Designing a nanobody against scallop bursicon beta

An arginine stands out on one strand of bursicon beta from scallops (Pectinidae), offering both a charged tip and a long hydrocarbon stem. Around it, valines, glutamates and asparagines make up the site explored here.

The target sequence: MTFSVIATLMLCMFLRGGESLVDNCETKQIEMNIVRTLPVSYGGRSRNAVCVANVLVNECDGTCVSRVTPSVSQFPGFDKICKCCSESRLITREITLTECRDGNQVLENVHLTTSYSEPAGCACQSCQN

The starting nanobody: QVQLQESGGGLVQAGGSLRLSCAASGRTFSIKVMGWFRQAPGKEREFVATVRWSDGSTVYADFVKGRFTLSRDNAKNMVYLQMNSLKPEDTAVYYCGAGRSGRPVPFEDEYNYWGQGTQVTVSS

Co-folded model of the target and the binder:
């Protein structure tokens, strides 16, 4: 699962030039289409089922303050602050897949599950890991 | 109507890369999803990847495992499939499909328009 975070820091209270920037990193739900190929026993035969589900998942969305300043302690050098809006905690969810097929054949009454990880919380933190 | 034209196929050694392109023309404003399927000799057509036009969300088949990246250029009505770390098992005719339903799913009947295909051959 890949999360992309883009936000514009545009608030009416920040309209004067040189106003402070603030982190704006939040957990947001988006639709995700999950596709899995899973082995299944169907009609007494081992087959591969292609299954889909549309689920609401959490993503981290927003902006974080970044700046690069000439270093006062290293020359030549820079002090860098670079933060990313990313998961502060993860949870694993299990779901039941709603549509399964083998090729064009719909596999009825098949019960299959899969799991995925999603953010349980989001924060501005180091872009390393 | 909508016409789809694939390009970028060819012969490549295992471990190599290819980039496939699909250009849509005609009544392209009706297209809601575009994607790639492939068909090896003697096998059924198999889903590779698709993208929903409205939000750019992508869906990949499990076998891709990060080796392929689907991207789009909305202004040109094009999708691209960057294929890296190619294996002999990836040898197939690759077909571009486009659908009006807006469901980015791996099922052929959700895709209303198809290109003629481009051959990808991966040698060992």
């Amino acid at each position: 699962m890949t999360f992309s975070v883009i936000a514009t820091l545009m608030l009416c209270m920040f309209l004067r030039g040189g106003e402070s920037l603030v982190d704006n990193c939040e957990t947001k739900q988006i639709e995700m289409n999950i596709v899995r190929t899973l082995p299944v026993s169907y009609g007494g035969r081992s087959r591969n089922a292609v299954c889909v589900a549309n689920v609401l998942v959490n993503e981290c969305d927003g902006t974080c303050v970044s700046r690069v300043t000439p270093s006062v302690s290293q020359f030549p050098g820079f002090d860098k602050i670079c933060k990313c809006c990313s998961e502060s905690r993860l949870i694993t969810r299990e779901i039941t897949l709603t549509e399964c097929r083998d090729g064009n054949q719909v596999l009825e009454n098949v019960h299959l599950t899969t799991s995925y990880s999603e953010p349980a919380g989001c924060a501005c933190q180091s872009c390393q890991n | 109507q909508v016409q789809l034209q694939e390009s970028g196929g060819g012969l490549v050694q295992a471990g190599g890369s290819l980039r496939l392109s699909c250009a849509a023309s005609g009544r392209t404003f009706s297209i809601k999803v575009m994607g790639w399927f492939r068909q090896a000799p003697g096998k059924e057509r198999e889903f590779v990847a698709t993208v929903r036009w409205s939000d750019g969300s992508t869906v990949y088949a499990d076998f891709v495992k990060g080796r392929f990246t689907l991207s789009r250029d909305n202004a040109k009505n094009m999708v691209y499939l960057q294929m890296n770390s190619l294996k002999p098992e990836d040898t197939a005719v690759y077909y571009c499909g486009a659908g009006r339903s807006g469901r980015p799913v791996p099922f052929e009947d959700e895709y209303n328009y198809w290109g003629q295909g481009t051959q990808v051959t991966v040698s060992s």

All structures and outcomes below are a structural model's predictions, plausible but never checked by experiment. Residues are numbered sequentially along each chain, without an antibody scheme.

At the outset, the binder's third variable loop, CDR3, covered target Val35, Val50 and Val52 and formed salt bridges with target Glu99 and Arg101, while CDR2 reached target Glu31. Each candidate was made from the best design so far, called the parent, and compared with it. Its mutations were carried forward only if it became the new parent.

The first candidate combined F107N and E108Y in CDR3. Binder Phe107 had rested against target Val52, Glu99 and Arg101, while Glu108 grazed target Asn104. Predicted affinity decreased sharply, and the binder could not be placed reliably. A small polar amide was probably a poor substitute for a ring covering nonpolar surface, although either mutation could have been responsible.

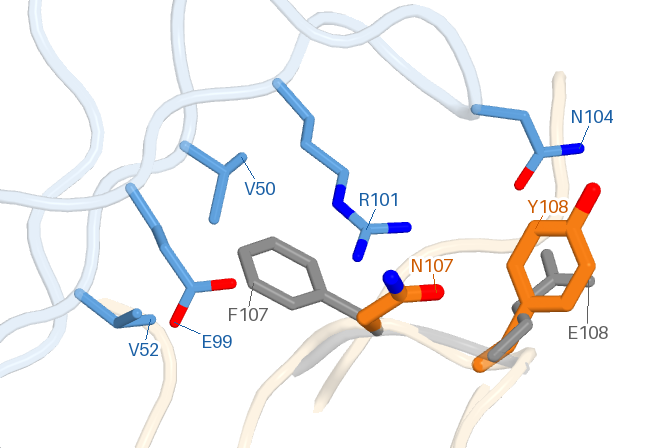
F107N and E108Y overlaid on the parent's pose near target Val52, Arg101 and Asn104, with old side chains gray, new ones orange and target residues blue. Only one of the repeated predictions is pictured each time, with dashes for its possible hydrogen bonds; the text goes by what most predictions agree on, which may be fewer bonds.

Next came V59T in CDR2 and P104F in CDR3. Binder Val59 had touched target Val35, and Pro104 target Asn33. This was a better predicted binder and became the parent. Thr59 kept the valine contact, Phe104 reached target Val52 and Glu99, and the CDR3 backbone gained hydrogen bonds to target Asn33. Binder Arg103 lost its salt bridge to target Glu99, while Arg52 traded its bridge to target Glu31 for a hydrogen bond to that residue's backbone. The added packing and hydrogen bonding may have outweighed the lost charge pairs.

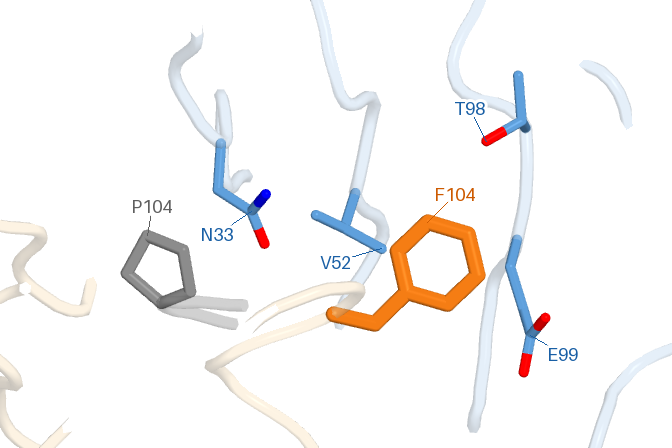
P104F near target Asn33, Val52 and Glu99, with the old binder overlaid on the new pose.

T58I, P106E and F107T followed. Binder Thr58, in CDR2, had only brushed target Met32, whereas Pro106 and Phe107 together covered the target's valines. The combination was expected to hurt greatly, and no dependable binding arrangement emerged. Burying a carboxylate against valines is costly, and removing the neighboring ring probably compounded that.

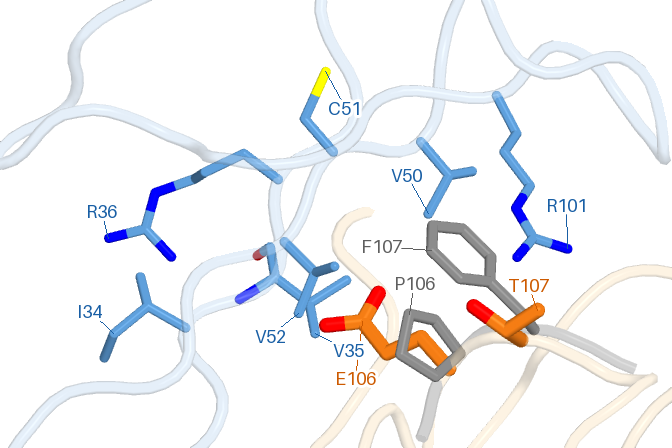
F107T and P106E overlaid on the parent's pose near target Val35, Val50 and Val52.

Another candidate carried T58L, F107K and D109W, replacing the marginal Thr58, the Phe107 ring, and Asp109, the binder's salt-bridge partner for target Arg101. It was a far poorer predicted binder, with an uncertain position on the target. Removing a negative charge and adding a positive one beside that arginine plausibly turned attraction into repulsion.

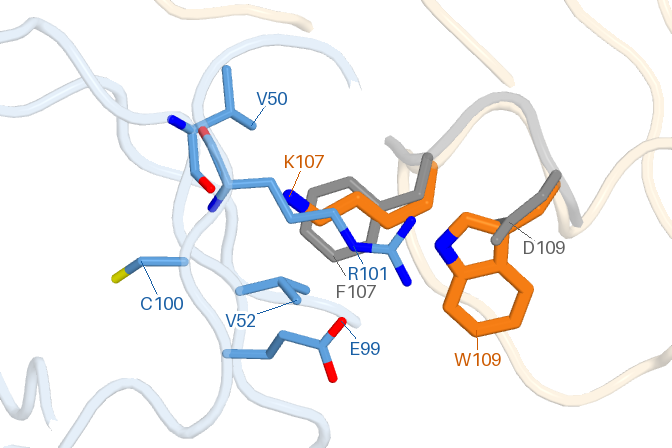
F107K and D109W overlaid on the parent's pose near target Val52, Glu99 and Arg101.

R52A, F104V and P106L altered the binder residues that had met, respectively, the backbone of target Glu31, target Val52 and Glu99, and the valine patch. Together they were predicted to destabilize the complex severely, leaving no trustworthy structure. All three replacements were nonpolar, which suggests that hydrophobicity could not stand in for shape and hydrogen bonding.

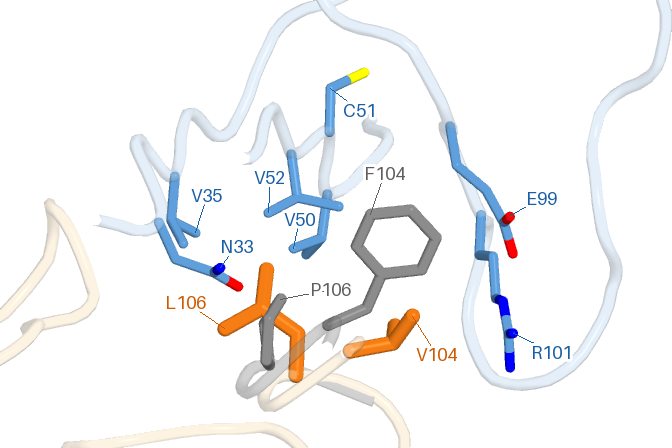
P106L and F104V overlaid on the parent's pose near target Val35, Val52 and Glu99.

S57R, R103K and P106G were then tried together. Binder Ser57, in CDR2, had lacked a steady partner, the Arg103 backbone had bonded to target Asn33, and Pro106 had sat on the valines. Predicted affinity increased greatly, making this the parent. Arg57 now lay against target Ile30 and formed a salt bridge with target Glu59, and Phe107 also reached target Cys100. Lys103 and Gly106 made only light contact, and binder Val105 lost its backbone bond to target Asn33. The new CDR2 anchor is an attractive explanation, but glycine may also have let CDR3 settle differently.

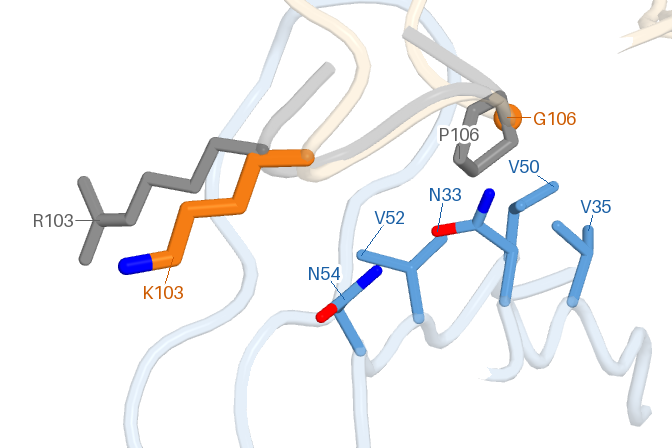
P106G and R103K beside target Asn33, Val35, Val50, Val52 and Asn54.

The next pair was R52Y and F107Y. Binder Arg52 had held target Glu31, and Phe107 had nestled among target Val50, Val52, Glu99, Cys100 and Arg101. The modelled interface deteriorated badly, with no clear docking position. Tyrosine adds only a hydroxyl to phenylalanine, but that group may be hard to bury, and losing the arginine could also have mattered.

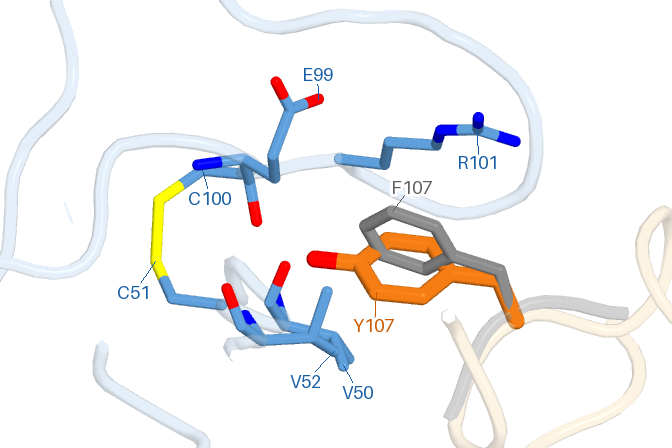
F107Y overlaid on the parent's pose near target Val50, Val52 and Arg101.

F104Y and G106K changed the binder's ring on target Val52 and Glu99 and the glycine skimming the valines. Predicted affinity fell steeply, and the new contacts could not be established. A long, charged lysine seems ill suited to that nonpolar patch, though the tyrosine's share is unknown.

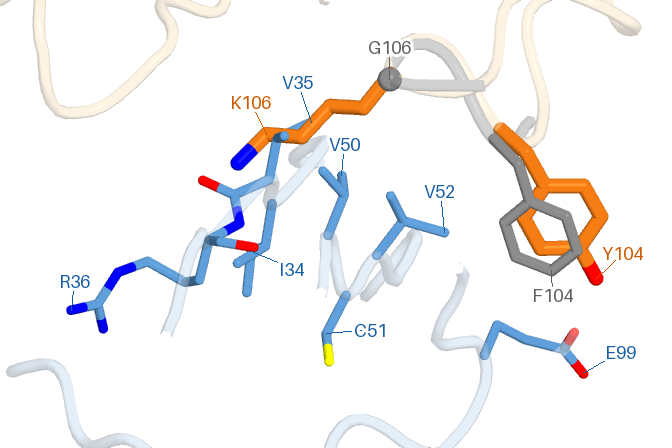
F104Y and G106K overlaid on the parent's pose near target Val35, Val52 and Glu99.

R52L and K103L replaced two positive binder residues, one bonded to target Glu31 and the other lightly touching target Asn33, Ala53 and Asn54. The result was a much poorer predicted binder. Leu103 settled against target Asn54, but Leu52 merely grazed target Asn33, with which binder Thr59 lost contact. A new backbone bond from binder Gly102 to that asparagine apparently could not make up for releasing Glu31.

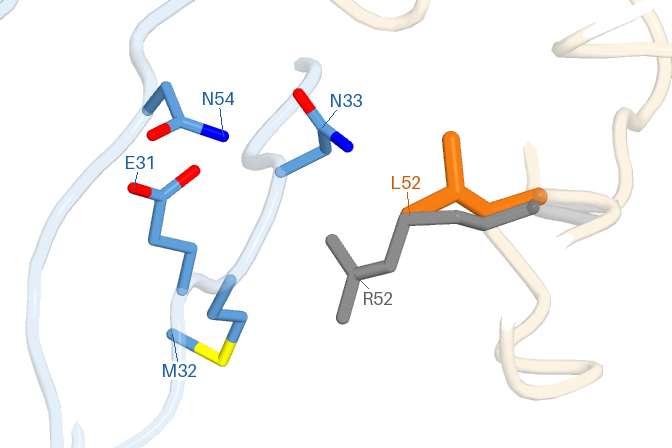
R52L beside target Glu31, Met32 and Asn33.

V33N in CDR1 and E108S in CDR3 involved the periphery: binder Val33 had no lasting target contact, and Glu108 only brushed target Asn104. Predicted affinity was essentially unchanged, so the parent stayed. Neither new side chain gained a partner. Elsewhere, binder Lys103 formed a salt bridge with target Glu31 and joined Phe104 against target Asn54, while Arg52 lost its packing against Glu31. These shifts may have cancelled out.

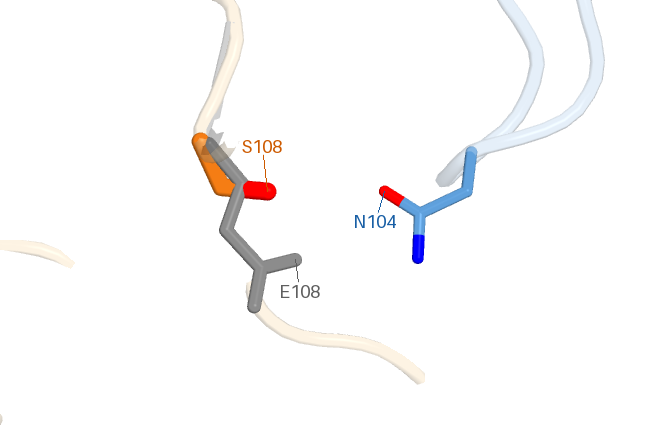
E108S beside target Asn104.

R57H and F107S exchanged the binder's arginine on target Ile30 and Glu59 and its ring between the valines and target Arg101. They were expected to hurt substantially, and the binder found no convincing placement. Histidine, shorter and mostly neutral, probably could not keep the salt bridge, and serine offered little nonpolar surface.

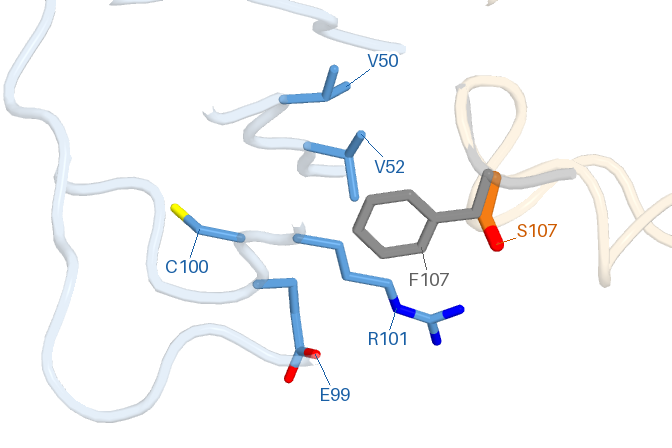
F107S overlaid on the parent's pose near target Val50, Val52 and Arg101.

T59Q, F107Y and D109S came next. Binder Thr59 had touched target Asn33 and Val35, while Phe107 and Asp109 both engaged target Arg101. This set was predicted to destabilize the complex strongly, and its geometry remained doubtful. Disturbing both the packing and the charge pairing around that arginine is a likely cause.

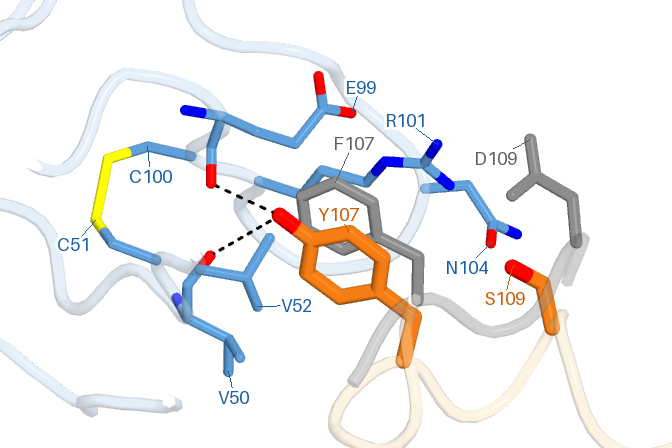
F107Y and D109S near target Val52, Glu99 and Arg101.

F107Y also appeared with E108Y, changing the binder's ring on the valines and its neighbor near target Asn104. Predicted affinity dropped far below the parent's, without a reliable bound structure. Tyrosine at 107 had now fared badly with different companions, which suggests, without proving, that its hydroxyl was unwelcome.

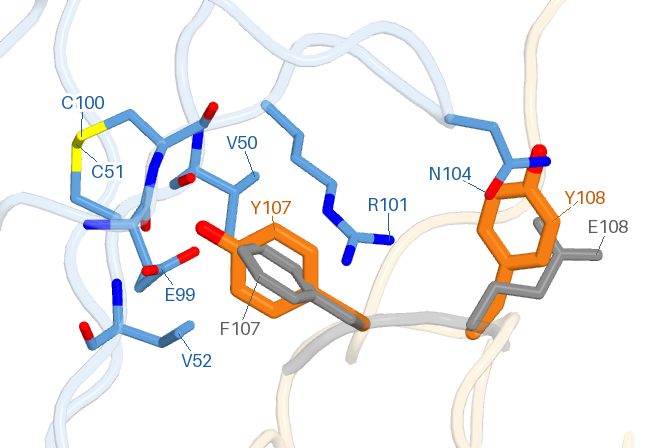
F107Y and E108Y overlaid on the parent's pose near target Val50, Arg101 and Asn104.

A further candidate combined T59I, F104N and G106K. Binder Thr59 had met target Asn33 and Val35, Phe104 had covered target Val52 and Glu99, and Gly106 had skimmed the valines. The modelled interface deteriorated severely and could no longer be defined. An amide and a charge facing the valine patch probably matched it poorly.

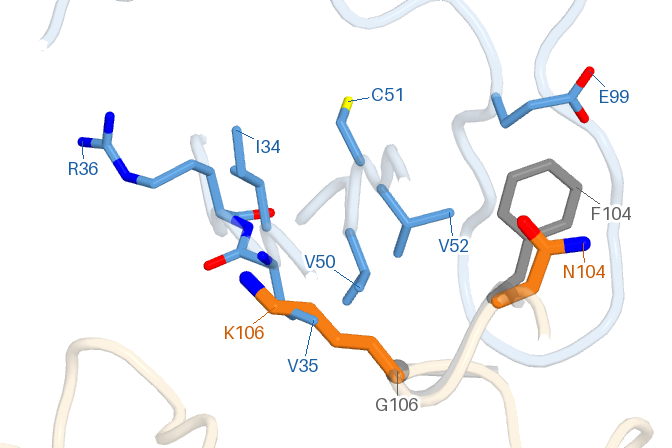
F104N and G106K overlaid on the parent's pose near target Val35, Val50 and Val52.

T59V, K103R and G106P restored three starting residues. Binder Thr59 had lain on target Asn33 and Val35, while Lys103 and Gly106 made glancing contacts. This was a far poorer predicted binder. Val59 and Pro106 touched target Val35, and Arg103 regained its bridge to target Glu99, but close to the like-charged target Arg101. Binder Phe104 gained a backbone bond to target Asn33 yet left Val52 and Glu99. Repulsion and the displaced ring could explain the loss, which retaining binder Arg57 did not prevent.

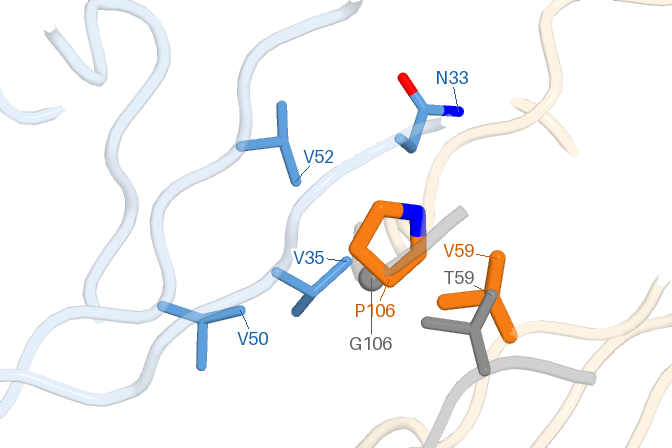
G106P and T59V beside target Asn33, Val35, Val50 and Val52.

R52Q and V105Y changed the binder's arginine on target Glu31 and a CDR3 valine on target Asn33. Predicted affinity decreased greatly. Tyr105 kept the asparagine contact, but Gln52 found no steady partner, and binder Thr59 and Phe107 lost target Asn33 and Cys100, respectively. Glutamine was perhaps too short to reach Glu31, and the bulky tyrosine may have shifted its neighbors.

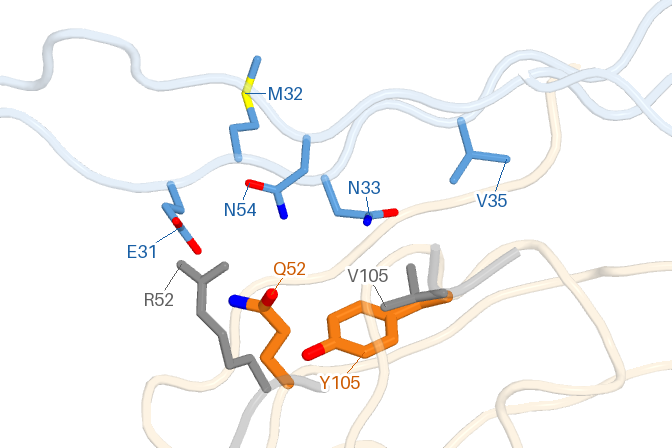
R52Q and V105Y beside target Glu31, Asn33 and Val35.

R57P, T59G and F107W altered the binder's contacts with target Ile30 and Glu59, with Asn33 and Val35, and with the surface around Val50 and Arg101. They were expected to hurt severely, and no credible arrangement was found. Proline and glycine probably stripped CDR2 of useful contacts, while tryptophan may have been too large.

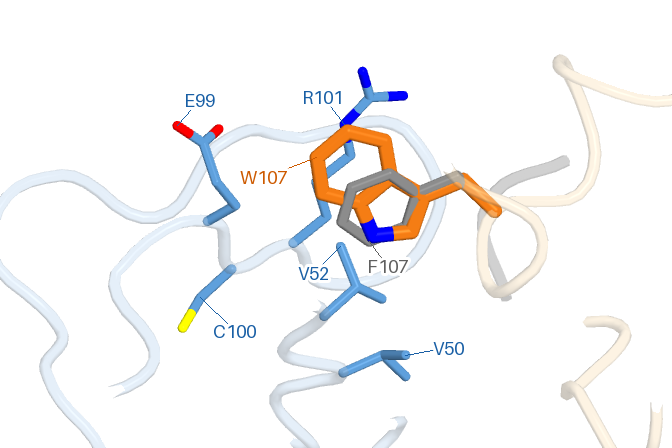
F107W near target Val50, Val52 and Arg101.

V33N and E108S returned alongside E110Q in CDR3. Binder Val33 and Glu110 had no persistent target contact, and Glu108 grazed target Asn104. The modelled interface improved, and this candidate became the parent. None of the new side chains held the target. Binder Lys103 again paired with target Glu31, and Phe104 gained a backbone hydrogen bond to target Asn54, while some packing on target Glu31, Glu99 and Cys100 was lost. Since the other two mutations had been neutral together, E110Q appears to have made the difference in this background. The contacts do not directly explain why, though shedding negative charge might ease the approach to the target's glutamates.

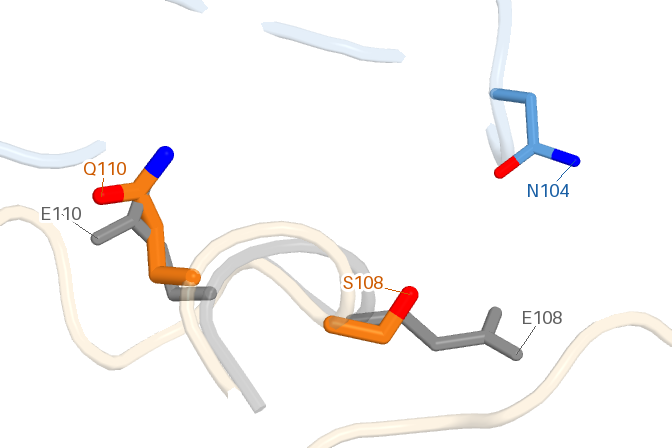
E108S and E110Q shown with target Asn104.

That candidate was the best overall and a far better predicted binder than the start, carrying V33N, S57R, V59T, R103K, P104F, P106G, E108S and E110Q.

Its sequence: QVQLQESGGGLVQAGGSLRLSCAASGRTFSIKNMGWFRQAPGKEREFVATVRWSDGRTTYADFVKGRFTLSRDNAKNMVYLQMNSLKPEDTAVYYCGAGRSGKFVGFSDQYNYWGQGTQVTVSS

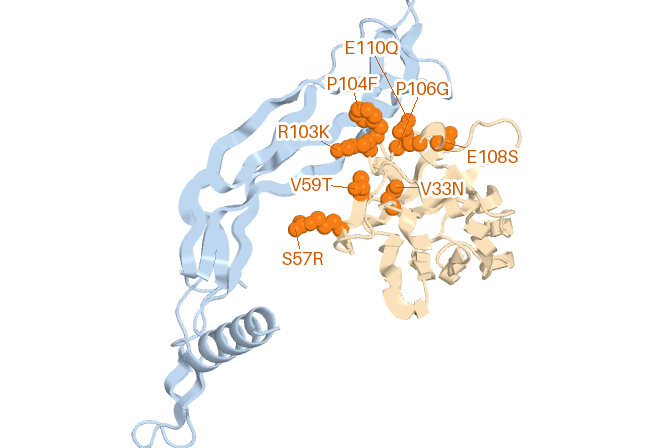
The whole final complex, with the target pale blue, the binder pale orange and side chains that differ from the start as orange spheres.

Against this target, the predictions favor a nonpolar CDR3 center: binder Phe107 against target Val50, Val52, Glu99 and Arg101, and binder Phe104 across target Val52, Ala53, Asn54 and Thr98. They favor small residues nearby, with glycine at binder position 106 and threonine at 59.

Around that center, they favor complementary charges and hydrogen bonds. Binder Arg57, Lys103 and Asp109 paired with target Glu59, Glu31 and Arg101, respectively, and binder Arg52 held the backbone of target Glu31. The framework contributed too, with binder Asp62 bridging to target Arg36, Phe47 covering target Val35, and Glu44 bonding to target Asn104.

Because mutations came in groups, rules for single positions remain inferences. Within that limit, the predictions argue against replacing binder Phe107, even with another aromatic residue, giving up Arg52, Arg57 or Phe104, putting long or charged side chains at 106, or removing the negative partner of target Arg101.